# Tuning a minibinder against a DUF2849 domain-containing protein

A surface that mixes oily side chains, charges and exposed backbone poses an awkward chemical problem. A binder has to cover the nonpolar parts while offering partners to the polar groups it takes away from water. The site on this target, a DUF2849 domain-containing protein from Gammaproteobacteria, was such a surface: loops bearing leucine, valine and proline lay alongside an acidic helical stretch and another that carried arginines.

Target sequence: MIIANSLPNGFVVFLTAENGWAHDIDKGVIAESDAEADAMLRTAKQAEHDCAVVDPNLITVEIVDGQPCPTEYREYIRATGPSVPTPS

The starting design was a helical minibinder of 94 residues: SIDINAIADLVAEVLRNLGLDPDDGVAKLRKSFDRAVSKGLSLARKKDVLKAAIGSILDHAYAELKEKYGYSKKLADSYFRNRALLFSLVESQN

Here is the predicted structure of the unmutated complex.
Amino acid sequence: MIIANSLPNGFVVFLTAENGWAHDIDKGVIAESDAEADAMLRTAKQAEHDCAVVDPNLITVEIVDGQPCPTEYREYIRATGPSVPTPS
Amino acid sequence: SIDINAIADLVAEVLRNLGLDPDDGVAKLRKSFDRAVSKGLSLARKKDVLKAAIGSILDHAYAELKEKYGYSKKLADSYFRNRALLFSLVESQN
Repeated sequence: MIIANSLPNGFVVFLTAENGWAHDIDKGVIAESDAEADAMLRTAKQAEHDCAVVDPNLITVEIVDGQPCPTEYREYIRATGPSVPTPS
Repeated sequence: SIDINAIADLVAEVLRNLGLDPDDGVAKLRKSFDRAVSKGLSLARKKDVLKAAIGSILDHAYAELKEKYGYSKKLADSYFRNRALLFSLVESQN
């Protein structure tokens, strides 16, 4: 799965299967092979090069109770945010 | 124009006040800005790139703080104060 930060607000986003970006991790495409992961990272790096997102990274996830969950503790925190959204 | 050195200095000060090494965050900020300049982006779009970079820098910083000290309302409030401070400097650029 690819995580990044979006313009203009710098909030966390995830690469979708449609090569878009979504705030909901449940919409993030999960790579099932190294080849798929490499293709996703190339798409994300192109989006960074085009200044559509910042700091795209590949993260490892597992399914916990039917939901994607990052396996690295700091990536889990990044994905769920110290920036817990407050209602606007 | 954007004074990237002033923004980088404030980013570094924020990270040091949190007890964190600023070097990786500052490098990320400068790299993102250099990319925006090389793409010939407008002033407004360069600001958007810098705000996105600041968002990433703060997310990593506060992930480290939450890992070390756990969640607290004080930690969450400091995130929003520092974000507002940094975004205000970016928005003030001419």

Every structure here was modeled, so each effect on binding should be read as a prediction, not a measurement. The binder met the target through helix 3, with further contacts from helices 2 and 4. Each trial applied one or two substitutions to the working design, meaning the best design up to that point, and was judged against it.

## Trial 1: A52H

With A52H in place, the binder was predicted to fall far short of the working design. Binder Ala52, in helix 3, had rested its methyl group against target Leu7 and Val54. The histidine variant could not be placed reliably on the target, so its contacts were unknown. A bulky, polar ring was plausibly a poor match for this nonpolar spot, and alanine stayed.

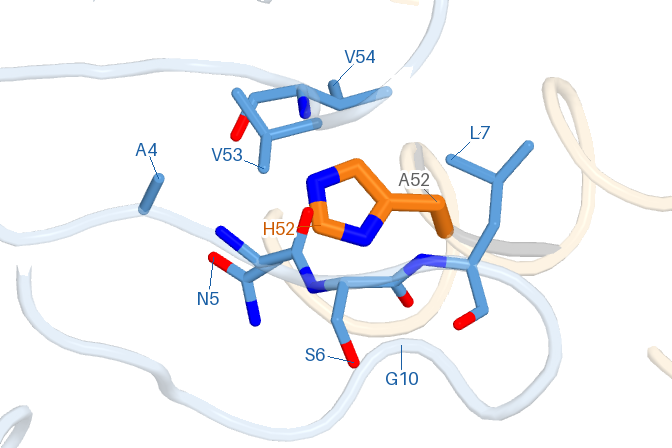
The A52H variant laid onto the earlier design's pose, with the old side chain gray, the new one orange and target residues, including Leu7 and Val54, blue. Only one of the repeated predictions is pictured each time, with dashes for its possible hydrogen bonds; the text follows the consensus of the predictions, so the two can differ.

## Trial 2: A52S

The computed binding outlook for A52S was strongly negative. Again, no dependable bound arrangement emerged. Serine adds only a hydroxyl to alanine, so bulk alone seemed an unlikely explanation. Burying that hydroxyl against target Leu7 and Val54 may have cost it its water without supplying a new partner. The substitution was dropped.

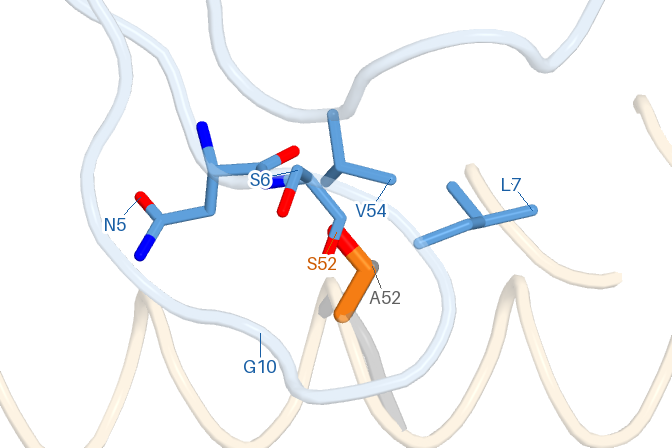
The A52S variant laid onto the earlier design's pose, near target Asn5, Leu7 and Val54.

## Trial 3: A63W

Next to the working design, the A63W variant was predicted to bind far worse. Binder Ala63, further along helix 3, had packed against target Ile77. Tryptophan reached both Ile77 and Arg74, and binder Asp59 gained a hydrogen bond to target Ser83. However, target Arg74 lost its salt bridge with binder Glu67 and its packing with Glu64, while binder His60 came away from target Arg78. The large ring apparently made room for itself at its neighbors' expense, and Ala63 was retained.

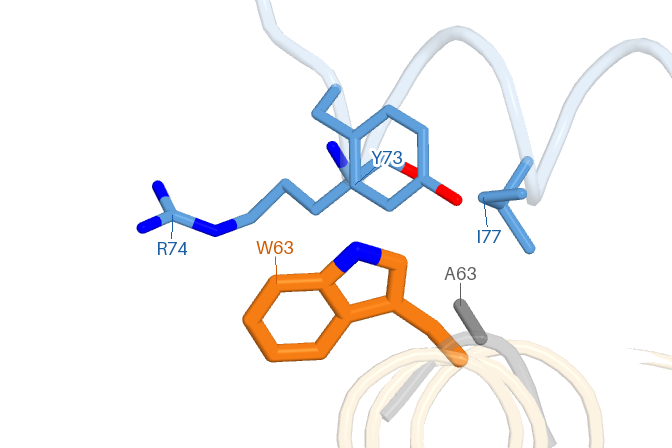
A63W beside target Tyr73, Arg74 and Ile77.

## Trial 4: D48E

D48E left the modeled affinity about where it was. In helix 3, binder Asp48 lay against target Leu7 and Pro8, and glutamate did the same with one more methylene and an unchanged charge. Elsewhere, binder Tyr62 lost contact with target Pro82, at no evident net cost. With nothing gained, the working design kept aspartate.

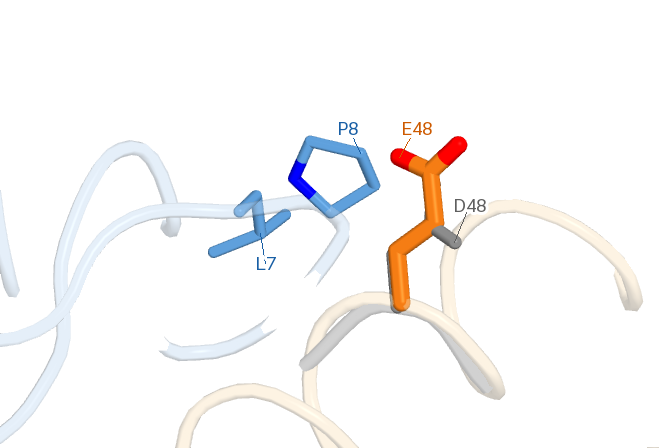
D48E next to target Leu7 and Pro8.

## Trial 5: E64N/R83V

As long as E64N/R83V was included, the binder was expected to trail the working design by a wide margin. Binder Glu64 in helix 3 had leaned on target Arg74. Binder Arg83 in helix 4 had hydrogen-bonded to the backbone of target Asn9 and lain against Phe11. Both replacements were shorter and uncharged, and the variant had no trustworthy placement on the target. Lost reach was a possible cause, but neither substitution could be blamed individually. Both were discarded.

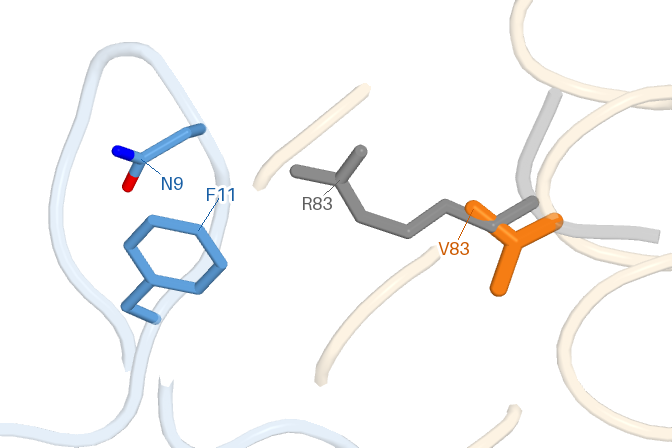
The R83V substitution of this pair, with target Asn9 and Phe11.

## Trial 6: S32Y

With S32Y in place, the binder outperformed the working design in predicted binding. Binder Ser32, in helix 2, had only grazed target Val54. Tyrosine packed against Val54 and Glu48, and formed hydrogen bonds to Glu48 and the backbone of Asp55. Packing was lost between binder Arg35 and target Glu48, and between binder Tyr62 and target Pro82. The longer side chain seemed to fill space that serine had left open, although this trial could not show which new contact mattered. S32Y entered the working design.

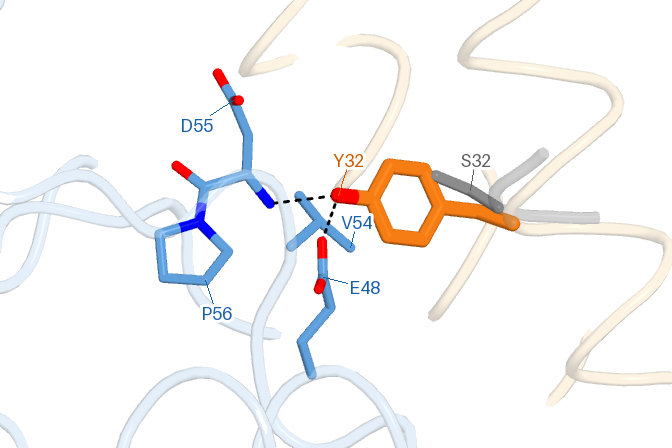
S32Y among target Glu48, Val54, Asp55 and Pro56.

## Trial 7: H60Y

For H60Y, the predicted effect on binding was negative. Binder His60, in helix 3, had hydrogen-bonded to target Asp55 while resting against Arg78. Tyrosine kept that packing and bonded instead to target Asn57, Glu75 and Arg78. Binder Tyr62 regained target Pro82, but binder Glu64 lost target Arg74. New hydrogen bonds must repay the cost of displacing water, and these may have been worth less than histidine's link to Asp55. His60 remained.

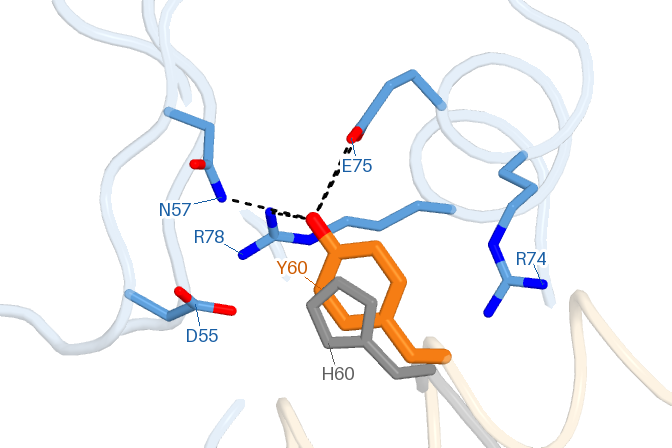
H60Y with target Asp55, Asn57, Glu75 and Arg78.

## Trial 8: R83W

Compared with the working design, the R83W variant bound less well in the model. Tryptophan preserved the contact between helix 4 and target Phe11 and added Gly10, while binder Glu67 picked up packing on target Arg74. The hydrogen bond to the backbone of target Asn9 disappeared. Arginine carries donors at the end of a flexible chain, which probably let it pack and reach that backbone in a way a rigid ring could not. Arg83 was kept.

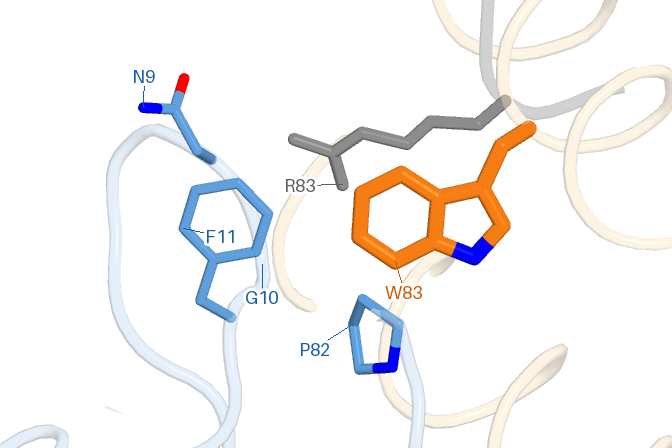
R83W near target Asn9, Gly10, Phe11 and Pro82.

## Trial 9: A52Q

A52Q sharply lowered the predicted affinity. Like the histidine and serine variants, it gave no reliable bound structure, and it was set aside. These replacements differed in size and shape, but all were larger and more polar than alanine. Together they suggested that target Leu7 and Val54 favored a small, nonpolar partner here, though larger nonpolar side chains went untested.

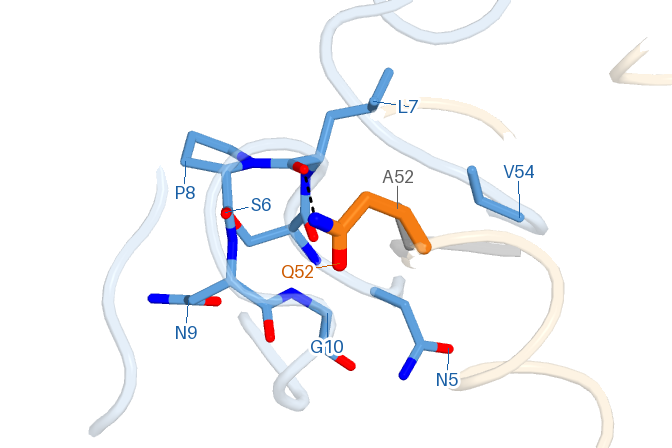
The A52Q variant laid onto the earlier design's pose, beside target Asn5 through Gly10 and Val54.

## Trial 10: K28R/K51E

Carrying K28R/K51E, the binder was expected to underperform the working design. In helix 2, Arg28 preserved the salt bridge that lysine had made with target Asp55. In helix 3, Lys51 had brushed target Pro8 and Gly10, and Glu51 made similarly faint contact with Asn9 and Gly10. Binder Val49 and Glu67 even gained packing, on target Leu7 and Arg74 respectively. The contacts did not explain the decline, and neither substitution was adopted.

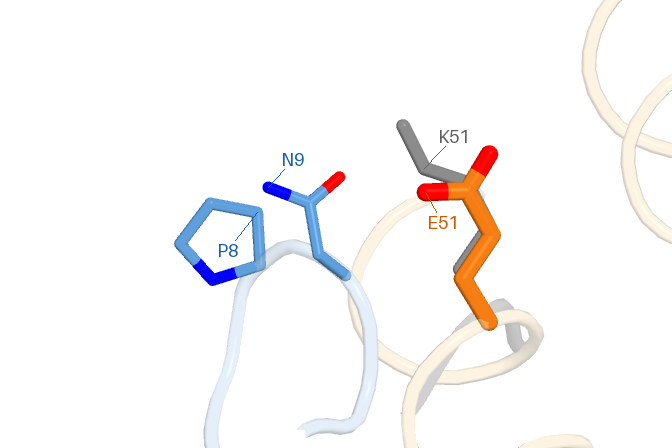
The K51E substitution of this pair, near target Pro8 and Asn9.

## Trial 11: D59T/H60K

With D59T/H60K in place, predicted binding fell far below that of the working design. Binder Asp59 had hydrogen-bonded to target Asn5 and Ser83, whereas threonine simply packed against Arg78. Next door in helix 3, Lys60 formed a salt bridge with target Asp55 but also brought its positive charge close to Arg78. New packing of binder Tyr62 on target Ile77 and Pro82 did not compensate. Lost hydrogen bonds, charge repulsion or both could have been responsible, and the pair was rejected.

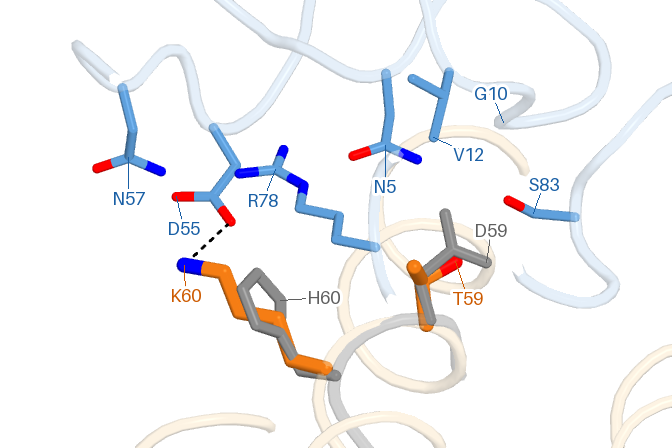
D59T/H60K with target Asn5, Asp55, Arg78 and Ser83.

## Trial 12: Y32N

The modeled binding outlook for Y32N was roughly neutral. Asparagine still packed against target Val54 but gave up tyrosine's contacts with Glu48 and Asp55. Meanwhile, binder Arg35, Tyr62 and Glu67 gained packing on target Glu48, Pro82 and Arg74, respectively. Either contact with Val54 mattered more than tyrosine's hydrogen bonds, or the gains elsewhere offset their loss. Tyr32 stayed in the working design.

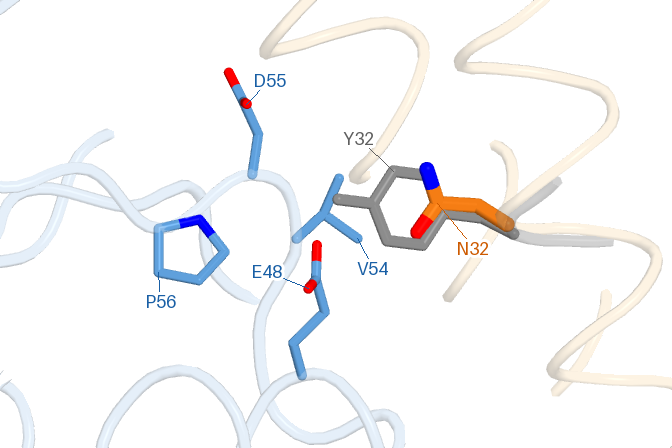
Y32N facing target Glu48, Val54, Asp55 and Pro56.

## Trial 13: S56H

Set beside the working design, the S56H variant was predicted to bind much more weakly. Binder Ser56, in the middle of helix 3, had touched target Asn5 and hydrogen-bonded to Asp55. Histidine bonded to both and packed against them and Val54. Yet binder His60 lost its own bond to target Asp55, and binder Lys39 lost its packing on target His49. The ring may have crowded a closely fitted region, so richer local contacts came at a cost elsewhere. Serine was retained.

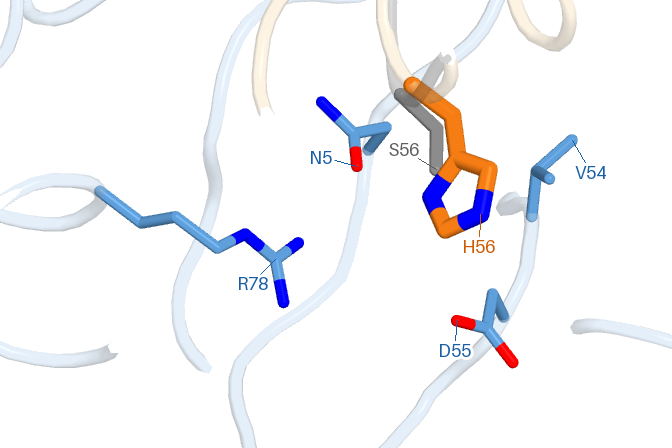
S56H among target Asn5, Val54, Asp55 and Arg78.

## Trial 14: Y32L/R35Q

Y32L/R35Q reduced the computed affinity. Leucine kept only the Val54 contact that binder Tyr32 had made with the target. One turn along helix 2, Arg35 had lain against target His49 and Cys51, but glutamine found no stable partner. Binder Leu41 also lost target Cys51, although binder Arg45 gained a hydrogen bond to that residue's backbone. Thinner coverage of this patch was a reasonable explanation, with each substitution's share unresolved. Neither was carried forward.

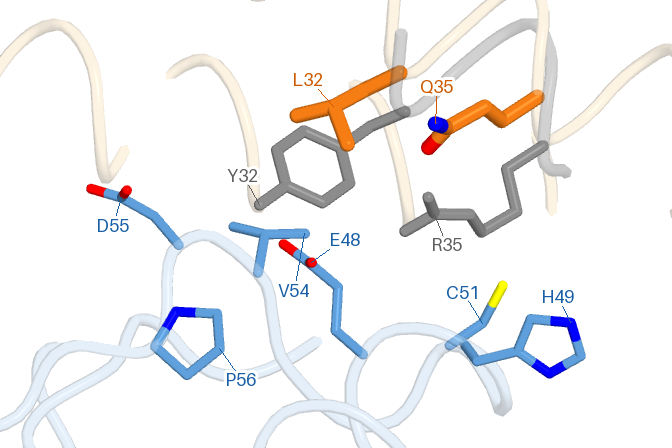
Y32L/R35Q with target Glu48, His49, Cys51 and Val54.

## Trial 15: K66Y

As long as it carried K66Y, the binder was expected to outbind the working design. Binder Lys66, late in helix 3, had packed against target Ile77. Tyrosine kept that contact, extended it to Pro82 and hydrogen-bonded to the Pro82 backbone. Binder Glu67 also gained packing on target Arg74. An aromatic ring offers isoleucine and proline a broader nonpolar face than lysine does, which probably helped. K66Y joined S32Y in the working design.

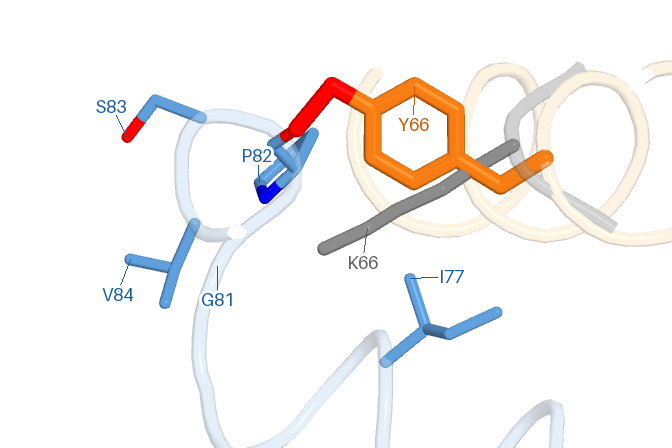
K66Y alongside target Ile77 and Gly81 through Val84.

## Trial 16: R35H/K51R

With R35H/K51R in place, the binder was predicted to surpass the working design. Binder His35 kept arginine's packing on target His49 and added a hydrogen bond to its backbone, while giving up Cys51. Binder Lys51 had by now been resting on target Pro8, and arginine hydrogen-bonded to that residue's backbone instead. Binder Val49 gained target Cys51, and binder Lys39 lost its packing on target Asp50. The new backbone bonds may have secured both patches, but the credit belonged to the pair, and both substitutions were kept.

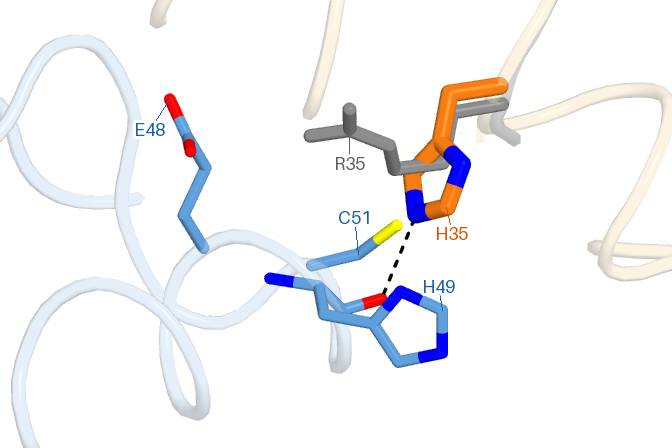
The R35H substitution of this pair, beside target Glu48, His49 and Cys51.

## Trial 17: E64Q

The predicted effect of E64Q on binding was about neutral. Glutamine lay against target Arg74 just as binder Glu64 had in helix 3. Because it preserved length while removing charge, the result suggested that this position contributed more through packing than through electrostatic attraction. The working design kept glutamate.

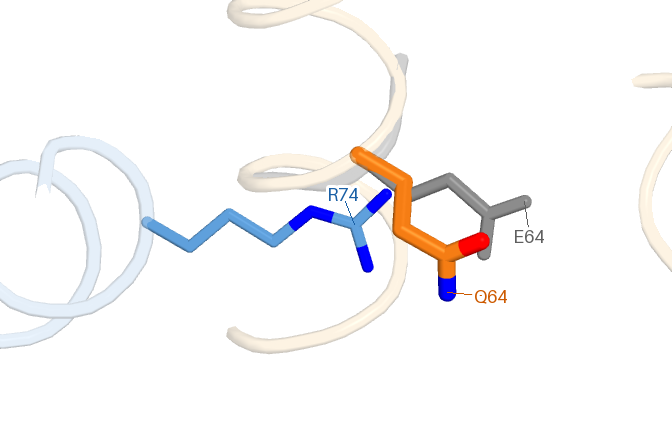
E64Q next to target Arg74.

## The final design

The best design came from trial 16 and carried S32Y/R35H/K51R/K66Y. It was predicted to bind far better than the starting design, and its interface was modeled with confidence.

Final sequence: SIDINAIADLVAEVLRNLGLDPDDGVAKLRKYFDHAVSKGLSLARKKDVLRAAIGSILDHAYAELYEKYGYSKKLADSYFRNRALLFSLVESQN

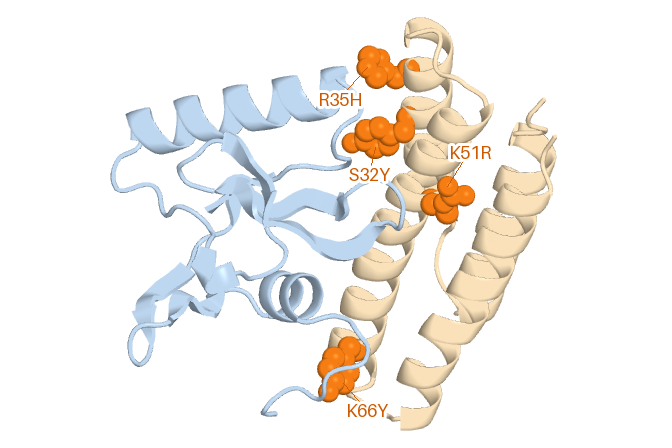
The whole final complex, with the target pale blue, the binder pale orange and the side chains that differ from the start as orange spheres.

## What this target wanted from a binder

The predictions favored a closely fitted helix 3 at the center. That meant small, nonpolar Ala52 against target Leu7 and Val54, and compact Ala63 against target Ile77. Binder Ser56 and His60 supplied hydrogen bonds to target Asp55, and binder Asp59 to target Asn5. Around them, binder Lys28 and Glu67 formed salt bridges with target Asp55 and Arg74, while binder Arg83 provided a long donor for the target's Asn9 backbone.

The predicted gains came from the flanks. Binder position 32 favored a side chain that reached target Val54, with tyrosine and asparagine doing similarly well. Position 66 favored an aromatic ring against target Ile77. In the final model that ring touched target Thr86 instead of Pro82, so its hydrogen bond was less certain than its packing. Binder His35 and Arg51 were favored as a pair, both bonding to target backbone, and positions 48 and 64 tolerated conservative substitutions.

The predictions argued against polar side chains at binder position 52, bulky rings at 56 and 63, and trading away the hydrogen bonds of His60 or Arg83. Extra contacts at one residue were a poor guide on their own, and had to be weighed against what its neighbors lost.